# Fitting an Antibody to a DUF3846 Domain-Containing Protein

How does an antibody grip a surface that is both oily and charged? This site on a DUF3846 domain-containing protein mixes aromatic and methionine side chains on helices with acidic and basic groups, so a binder must cover nonpolar surface while finding partners for the polar atoms it takes away from water.

The target sequence is: MIASPIEILIIRQDGSYQIEKVPSDIKRLSNLVGGHLQAKTTNSATLWFNSHGKREKLPTNYMATYLWWKLDPASESRDTISGPCVITGPANDVLEATDIYPDVLDLHAAMDLAHEEVRP

The starting antibody Fv is: VH: QVELVQSGAEVKKPGESLKISCKGSGYRFTIFPIGWVRQAPGKGLEWMGIIYYLMGSIRYSPSFQGQVTISADKSISTAYLQWSSLKASDTAMYYCARAGEEVQAQAYEYWGQGTLVTVSS VL: DIALTQPASVSGSPGQSITISCTGTSSDIGGYDYVSWYQQHPGKAPKLMIYEVSERPSGVSNRFSGSKSGNTASLTISGLQAEDEADYYCSSYDDSNKTLVFGGGTKLTVL

Co-folded model of the target and the binder:
Amino acid sequence: MIASPIEILIIRQDGSYQIEKVPSDIKRLSNLVGGHLQAKTTNSATLWFNSHGKREKLPTNYMATYLWWKLDPASESRDTISGPCVITGPANDVLEATDIYPDVLDLHAAMDLAHEEVRP
Amino acid sequence: QVELVQSGAEVKKPGESLKISCKGSGYRFTIFPIGWVRQAPGKGLEWMGIIYYLMGSIRYSPSFQGQVTISADKSISTAYLQWSSLKASDTAMYYCARAGEEVQAQAYEYWGQGTLVTVSS
Amino acid sequence: DIALTQPASVSGSPGQSITISCTGTSSDIGGYDYVSWYQQHPGKAPKLMIYEVSERPSGVSNRFSGSKSGNTASLTISGLQAEDEADYYCSSYDDSNKTLVFGGGTKLTVL
């Protein structure tokens, strides 16, 4: 049984993104990141990604990494996220993904707008 | 293709100021950090610092903290390294560098051609 | 400042294998897998040969391999060729300062 849809942010390693409503389904999240689903949990969000991404040589996801560092400053410089990343609200007590918070979407939008300004 | 082009060689006297540049092209400039690396004549590589433009943060090597200023101007896709008062010991080749798409932020895949700075009386 | 320790020079004959060491501490090489190796020919900018201890960027020959044990990282070059003659630098993330550090460099001579 698939739960009620949740809003998620998908950030790809090239900085492209999309916001979707999807069922809160672990298999779907796993497919979106290319398998080996793992999470980084912060107070405001959970970032879902492929735990084998670095050994699979997936590119560093700088936008997702920076979003993670802003949401969890202790992580800054110590680790990065590679490959596609899905951002949701904090996982609930049964480890289900929840709706992404509006203020996390706003933070991403502000960062995304800032990097658009400069093209060769 | 990703390219980092640095400003030309400089000959300066002790006490003078200097700002050298590194212009990035072929990519979204602000998403990738830019690092600076020094190489004194006949010596090895020394990491100076890095600017994470979207984070609004700059990290310096302890050896260079307070000795140089790293900055960037996103409107012209350019990072800068600046001294307020050069010393003879600042004579070196200075490289800017950027991480690659497949490579972690802690490794530099793309390098500028270098800017030679000579400081002598 | 904190530098990673490399031998000043190594040499080998064409076709042989050589290994260059890079020794740090538990706050850098020992604690993190952010070790890289760079090749630098005279008058040229460095070129990334290995990242994340053992990964090769696209276009880098599989003759170059990396590993680490404890606080020491190693670059191995097999099947030595004349063009491998260059300076080699290791680098690592250093968590004491949240910065990057380089080794002192090793000059490889191919006989």
């Amino acid at each position: 049984m698939i739960a009620s849809p949740i809003e998620i942010l998908i950030i790809r390693q090239d900085g492209s993104y999309q916001i979707e409503k999807v069922p809160s389904d672990i298999k779907r999240l796993s497919n979106l990141v290319g398998g080996h689903l793992q999470a980084k949990t912060t107070n405001s969000a959970t970032l879902w990604f492929n735990s084998h991404g670095k050994r699979e040589k997936l590119p560093t996801n700088y936008m997702a990494t920076y979003l993670w560092w802003k949401l969890d400053p202790a992580s800054e410089s110590r680790d990065t996220i590679s490959g596609p990343c899905v951002i949701t609200g904090p996982a609930n007590d049964v480890l289900e993904a929840t709706d992404i918070y509006p203020d996390v979407l706003d933070l991403h939008a502000a960062m995304d707008l800032a990097h658009e300004e400069v093209r060769p | 293709q990703v390219e980092l082009v640095q400003s030309g060689a400089e000959v300066k006297k002790p006490g003078e100021s200097l700002k050298i540049s590194c212009k990035g092209s072929g990519y979204r400039f602000t998403i990738f950090p830019i690092g600076w690396v020094r190489q004194a004549p006949g010596k090895g590589l020394e990491w100076m610092g890095i600017i994470y433009y979207l984070m609004g943060s700059i990290r310096y090597s302890p050896s260079f903290q307070g000795q140089v200023t790293i900055s960037a101007d996103k409107s012209i896709s350019t990072a800068y390294l600046q001294w307020s008062s050069l010393k003879a010991s600042d004579t070196a080749m200075y490289y800017c560098a950027r991480a690659g798409e497949e490579v972690q932020a802690q490794a530099y895949e793309y390098w500028g051609q270098g800017t030679l700075v000579t400081v002598s009386s | 400042d904190i530098a990673l320790t490399q031998p000043a020079s190594v040499s080998g004959s064409p076709g042989q294998s050589i290994t260059i060491s890079c020794t740090g501490t538990s706050s850098d090489i020992g604690g993190y897998d952010y070790v890289s190796w760079y090749q630098q020919h005279p008058g040229k900018a460095p070129k990334l040969m290995i990242y994340e201890v053992s990964e090769r960027p696209s276009g880098v020959s599989n003759r170059f391999s990396g590993s680490k044990s404890g606080n020491t990282a190693s670059l191995t070059i097999s099947g030595l060729q004349a063009e491998d003659e260059a300076d080699y630098y290791c680098s690592s993330y250093d968590d004491s300062n949240k910065t990057l550090v380089f080794g002192g460099g090793t000059k490889l001579t191919v006989l």

Every structure and binding outcome here is computed, and none comes from measurement. The prefixes H: and L: mark the binder's heavy and light chains, and target residues have no prefix. Numbering is sequential along each chain.

## 1. H:Leu54Trp and H:Glu101Asp

H:Leu54 in CDR-H2 rests against Tyr66, Ala114 and His115, while H:Glu101 in CDR-H3 shares a backbone hydrogen bond with Thr60. What do a large ring and a shorter acid do?

Predicted binding is essentially unchanged, so the start remains the working design. Tryptophan reaches Met63, Met111 and Asp112, aspartate keeps the backbone bond, and H:Ser57 loses its bond to Glu76. Gains and losses may cancel.

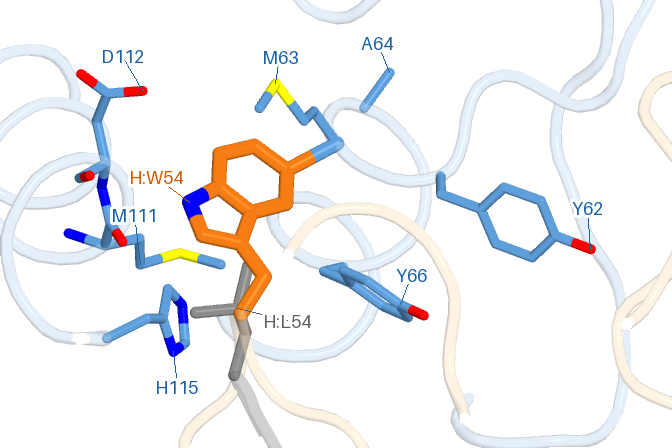
H:Leu54Trp near Tyr66, Met111 and His115, with the old side chain gray, the new one orange and target residues blue. In every panel, a dashed line is a polar contact in that particular model; only those that persist from model to model count as bonds in the text.

## 2. H:Arg59Asp and H:Glu101Met

H:Arg59 in CDR-H2 forms a salt bridge with Glu76. What if we reverse its charge and also put methionine at H:Glu101, the backbone partner of Thr60?

The candidate scores far below the working design. Its placement is too uncertain for contacts to be read. Aspartate could repel Glu76, but the methionine may contribute too.

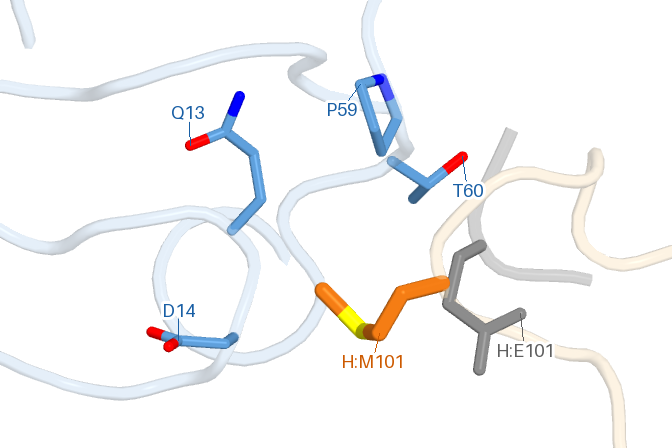
H:Glu101Met with Pro59 and Thr60.

## 3. H:Leu54Asp and H:Gln104Ser

H:Leu54 lies against Tyr66, Ala114 and His115, and H:Gln104 in CDR-H3 touches Lys54. How do aspartate and serine compare?

Predicted binding is greatly reduced, and no reliable arrangement emerges. Burying a carboxylate where leucine sits is plausibly costly, although the serine's effect cannot be separated.

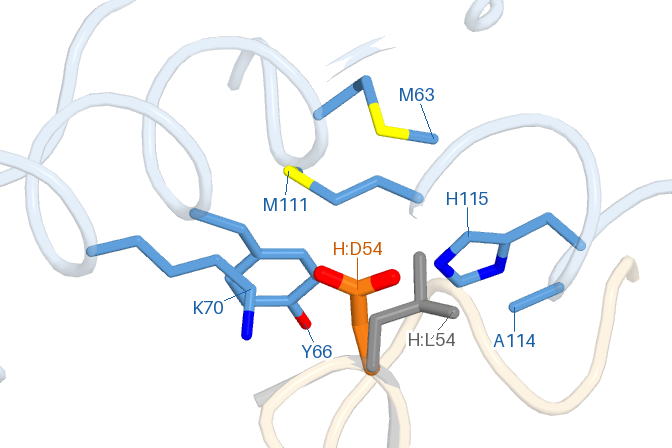
H:Leu54Asp with Tyr66, Ala114 and His115.

## 4. H:Met55Ile

H:Met55 in CDR-H2 stretches across Tyr66, Trp69, Lys70 and Glu76. What happens with a shorter, branched side chain?

The substitution is predicted to stabilize the complex, and it joins the working design. Isoleucine touches only Tyr66 and Lys70, so added contact is not the explanation. Perhaps this stiffer side chain gives up less freedom on binding.

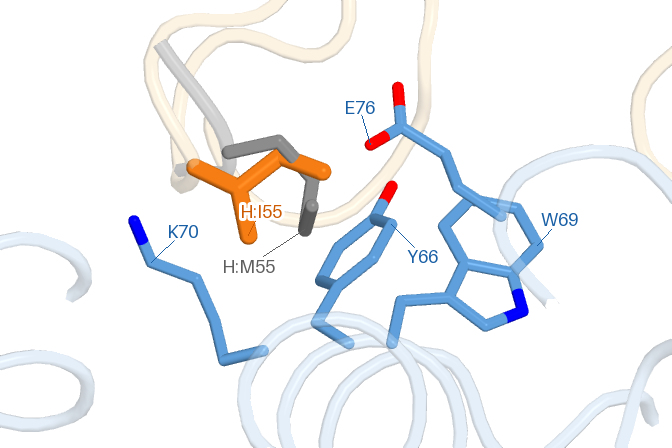
H:Met55Ile with Tyr66, Trp69, Lys70 and Glu76.

## 5. H:Arg59Gln and L:Glu55Gln

H:Arg59 now pairs with Glu76 and hydrogen-bonds to Ser77, while L:Glu55 in CDR-L2 forms a salt bridge with Lys57. What follows if both become neutral amides?

This pair scores below the working design. The glutamines only graze Ser77 and Lys57, respectively. Losing the salt bridges is the likely cost, though we cannot tell which matters more.

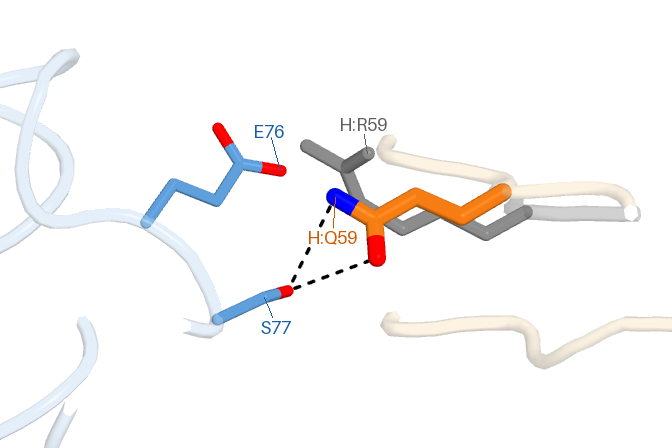
H:Arg59Gln with Glu76 and Ser77.

## 6. H:Glu102Pro

H:Glu102 in CDR-H3 has no consistent partner on the target. Does proline make a difference here?

Predicted binding is improved, and the substitution is carried forward. Proline lies against Tyr62, and its neighbours H:Glu101 and H:Val103 gain contacts with Thr60, although H:Arg28 lets go of His115. The ring may hold the loop in a suitable shape, and removing an unpaired charge could also help.

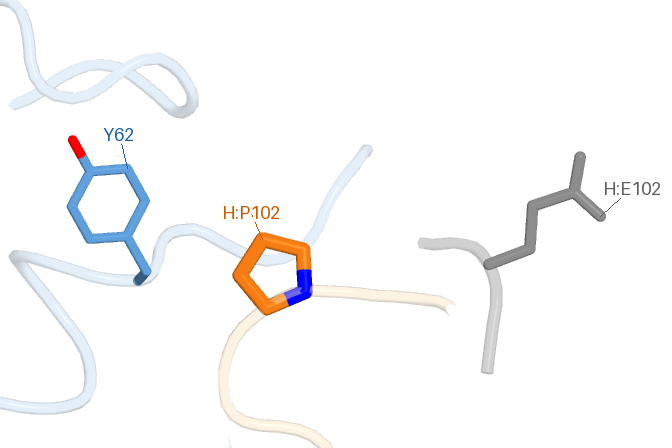
H:Glu102Pro beside Tyr62, with the earlier binder overlaid on the new pose.

## 7. H:Ile31Met and H:Gln104Pro

H:Ile31 in CDR-H1 touches Tyr62 and His115, with its backbone bonded to Tyr66. H:Gln104 now hydrogen-bonds to Thr60 and Thr80. What do methionine and another proline bring?

Together they are predicted to destabilize the complex. Methionine preserves the isoleucine's contacts, but proline merely brushes Thr60 and Tyr62. Suspicion falls on the missing glutamine bonds, though neither substitution is tested alone.

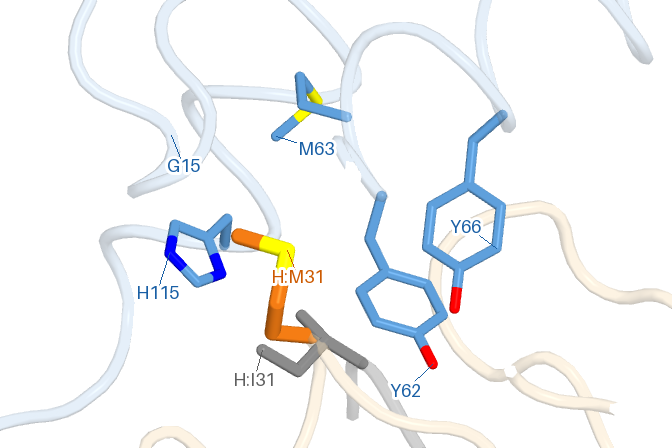
H:Ile31Met with Tyr62, Tyr66 and His115.

## 8. H:Arg59Phe and L:Lys98Asn

H:Arg59 pairs with Glu76. L:Lys98 in CDR-L3 bonds to the Ala74 backbone, close to the similarly charged Arg78. What if both binder charges are removed?

Predicted binding is reduced. Phenylalanine leans on Glu76 and Ser77, while asparagine bonds to Ser77 and touches Arg78. These contacts apparently do not repay the lost salt bridge and backbone bond.

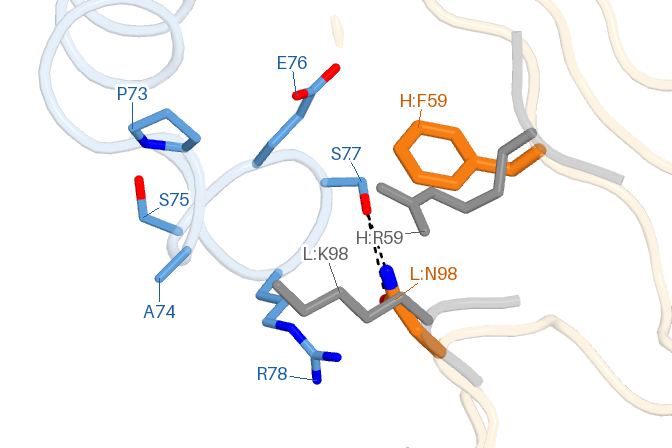
L:Lys98Asn and H:Arg59Phe along the target stretch from Pro73 to Arg78.

## 9. H:Ser57Pro

H:Ser57 in CDR-H2 hydrogen-bonds to Glu76. How does this loop respond to proline?

The candidate scores far below the working design and cannot be placed with confidence. Proline has neither a hydroxyl nor a backbone NH to offer Glu76, and it may also distort the loop.

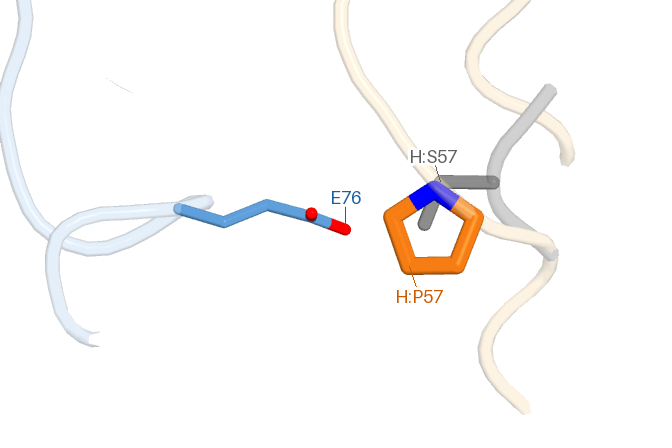
H:Ser57Pro near Glu76, with the variant overlaid on the earlier design's pose.

## 10. H:Ile55Met

H:Ile55 sits against Tyr66 and Lys70. With H:Pro102 in place, how does a return to methionine fare?

Predicted binding is reduced, so isoleucine stays. Methionine again reaches Trp69 and Glu76, but H:Pro102 leaves Tyr62 and H:Glu101 loses bonds to Thr60. The longer side chain may shift how CDR-H3 settles.

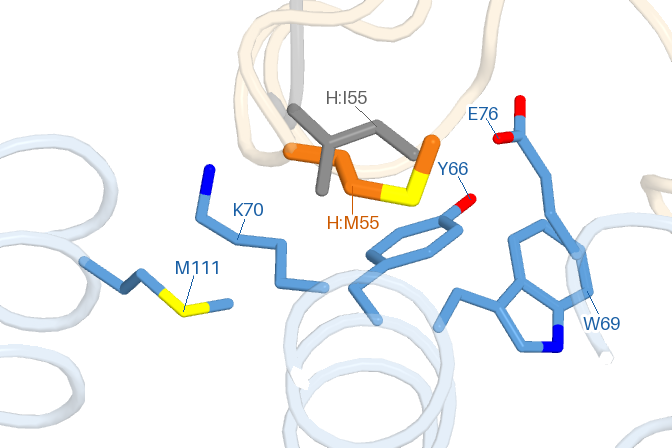
H:Ile55Met with Tyr66, Trp69, Lys70 and Glu76.

## 11. H:Ile31Met and L:Lys98Arg

H:Ile31 contacts Tyr62, Tyr66 and His115, and L:Lys98 bonds to the Ala74 backbone near Arg78. What do methionine and arginine do together?

They score above the working design, and both are kept. Arginine bonds to the backbone of Pro73, Ala74 and Glu76 and lies against Arg78. Methionine retains the old contacts, while nearby H:Arg28 and H:Thr30 gain bonds to His115 and H:Pro102 leaves Tyr62. Arginine's broad guanidinium group plausibly suits the run of carbonyls, but the credit belongs to the pair.

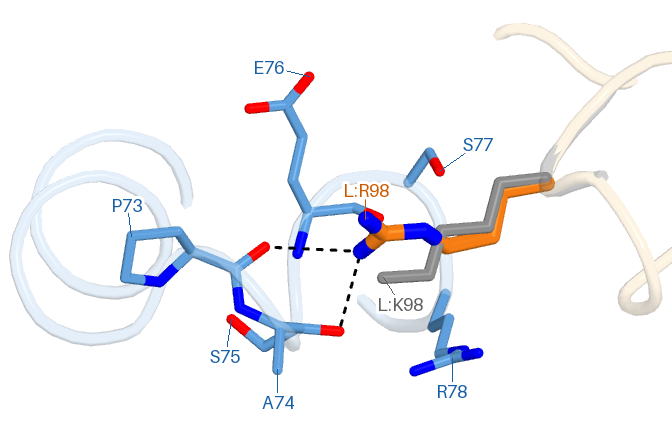
L:Lys98Arg with Pro73, Ala74, Glu76 and Arg78.

## 12. H:Tyr52His

H:Tyr52 in CDR-H2 nestles against Tyr66 and Trp69. What is the effect of a smaller, more polar ring?

It is predicted to destabilize the complex. Histidine keeps both neighbours and adds a hydrogen bond to Tyr66, but H:Val103 leaves Thr60 and H:Gln104 loses Thr80. The larger ring probably fills this aromatic patch better.

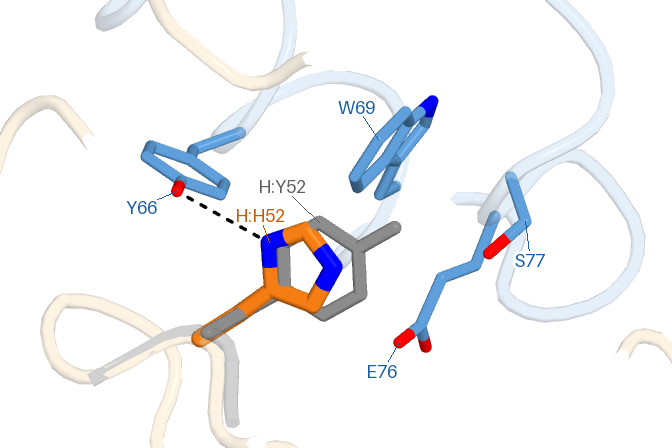
H:Tyr52His with Tyr66 and Trp69.

## 13. L:Arg98Tyr

L:Arg98 holds the backbone of Pro73, Ala74 and Glu76, yet places a positive charge beside Arg78. Which way does tyrosine tip the balance?

Predicted binding is sharply reduced. Tyrosine touches Arg78 but makes none of those backbone bonds, and framework residue H:Lys74 loses its salt bridge to Glu117. Arginine's bonds seem to outweigh any repulsion.

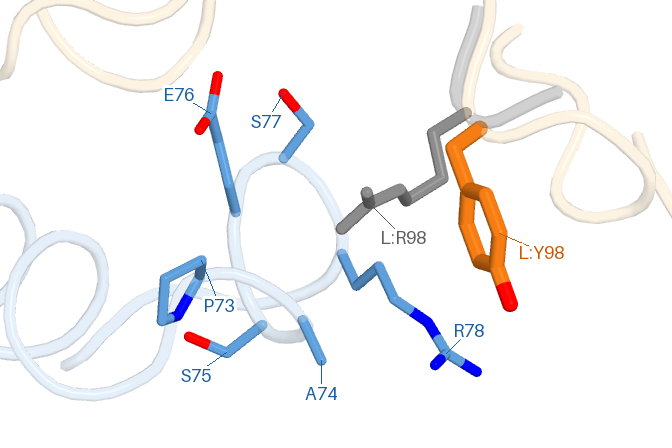
L:Arg98Tyr with Pro73, Ala74, Glu76 and Arg78.

## 14. H:Pro33Phe and H:Val103Ser

H:Pro33 in CDR-H1 only skims Tyr66, whereas H:Val103 in CDR-H3 sits among Thr60, Tyr62, Thr65, Tyr66 and Trp69. What if the former grows and the latter turns polar?

The result scores far below the working design. Phenylalanine finds no lasting partner, and serine makes only glancing contact with Thr60 and Thr80. Vacating the valine's niche is a likely cause, though replacing proline could also reshape CDR-H1.

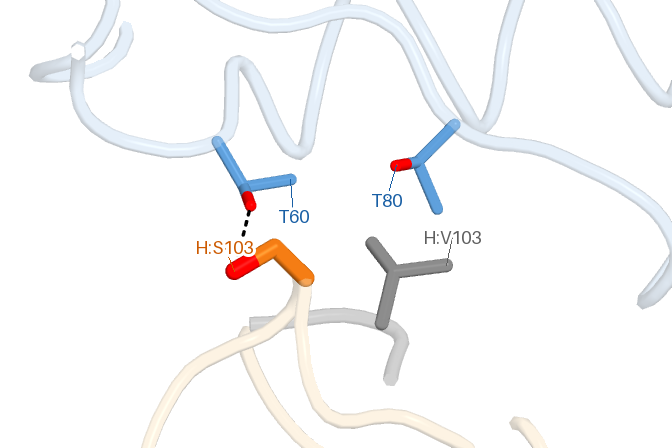
H:Val103Ser near Thr60 and Thr80, with the earlier binder overlaid on the new pose.

## 15. H:Met31Leu and L:Arg98Val

H:Met31 touches Tyr62 and His115, and L:Arg98 bonds to the target backbone around Ala74. How do branched hydrocarbons perform at both positions?

They are predicted to destabilize the complex severely. Leucine keeps His115 but loses Tyr62. Valine touches Ser77 and Arg78, but its side chain cannot donate hydrogen bonds. The tyrosine result suggests that losing arginine explains much of the decline.

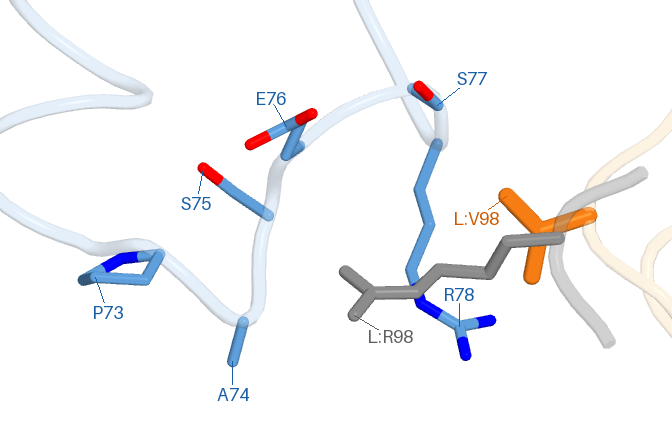
L:Arg98Val with Ala74, Ser77 and Arg78.

## 16. H:Met31Phe

H:Met31 lies against the rings of Tyr62 and His115. What happens when it becomes aromatic too?

The candidate scores below the working design. Phenylalanine keeps those contacts and extends to Asp14 and Gly15, while H:Lys74 loses its salt bridge to Glu117. The rigid ring may nudge the binder out of position.

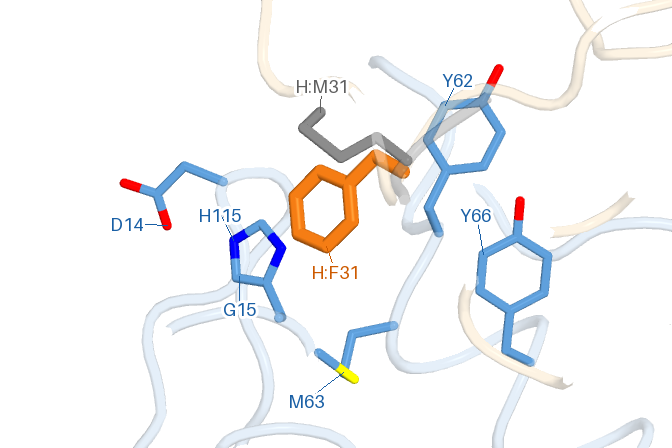
H:Met31Phe with Asp14, Gly15, Tyr62 and His115.

## 17. H:Ile55Met

H:Ile55 still rests on Tyr66 and Lys70. How does methionine fare alongside H:Met31 and L:Arg98?

Predicted binding is greatly reduced. Methionine adds contact with Trp69 and a backbone bond to Lys70, but H:Val103 loses Tyr62, Tyr66 and Trp69. Methionine and valine may compete for room around Trp69.

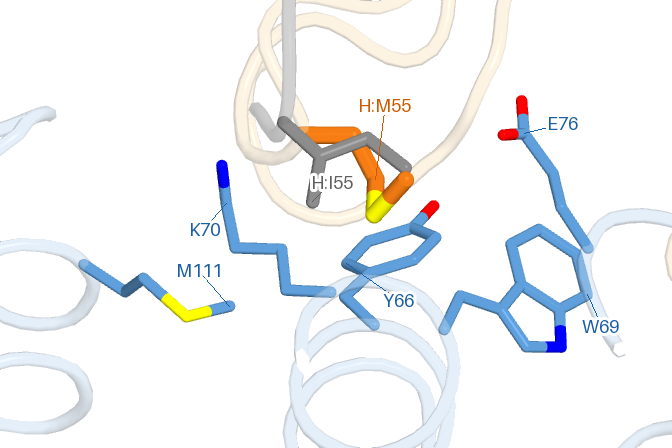
H:Ile55Met with Tyr66, Trp69 and Lys70.

## The design and its target

The best design carries H:Ile31Met, H:Met55Ile, H:Glu102Pro and L:Lys98Arg. It scores far above the start, with a confidently predicted interface.

Its sequence is: VH: QVELVQSGAEVKKPGESLKISCKGSGYRFTMFPIGWVRQAPGKGLEWMGIIYYLIGSIRYSPSFQGQVTISADKSISTAYLQWSSLKASDTAMYYCARAGEPVQAQAYEYWGQGTLVTVSS VL: DIALTQPASVSGSPGQSITISCTGTSSDIGGYDYVSWYQQHPGKAPKLMIYEVSERPSGVSNRFSGSKSGNTASLTISGLQAEDEADYYCSSYDDSNRTLVFGGGTKLTVL

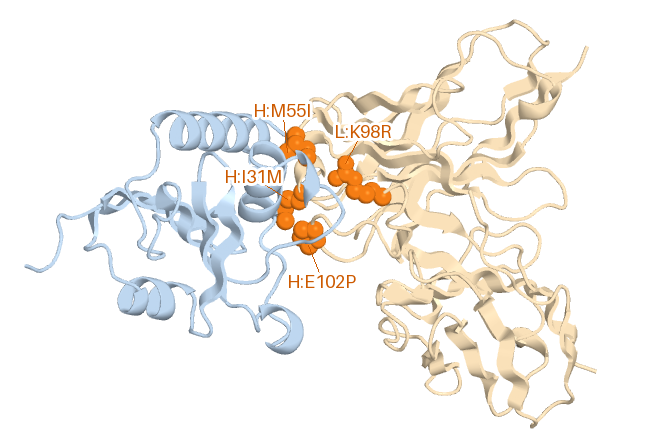
The whole final complex, with the target pale blue, the binder pale orange and side chains that differ from the start as orange spheres.

What, then, does this target want? Around Tyr62, Tyr66 and Trp69, the predictions favor nonpolar surface of the appropriate shape: aromatic H:Tyr52, aliphatic H:Leu54, and compact, branched H:Ile55 and H:Val103. Flexible H:Met31 is preferred to phenylalanine, and H:Pro102 may serve mainly to shape its loop, since its own target contact does not persist.

Around that core, they favor matched polar partners. L:Arg98 donates hydrogen bonds to the target backbone, H:Ser57 and H:Arg59 engage Glu76, and H:Gln104 bonds to Thr60 and Thr80. The evidence for H:Leu54, H:Arg59, H:Val103 and H:Gln104 comes only from paired substitutions. The model also joins H:Arg28 and H:Thr30 to His115, H:Lys74 to Glu117 and L:Asp95 to Arg78, though no candidate varies those positions.

The predictions argue against acids in place of H:Leu54 or H:Arg59, proline in place of H:Ser57, methionine in place of H:Ile55, and giving up the backbone bonds of L:Arg98. They favor side chains that fit with the rest of the interface over those that simply touch more of the target.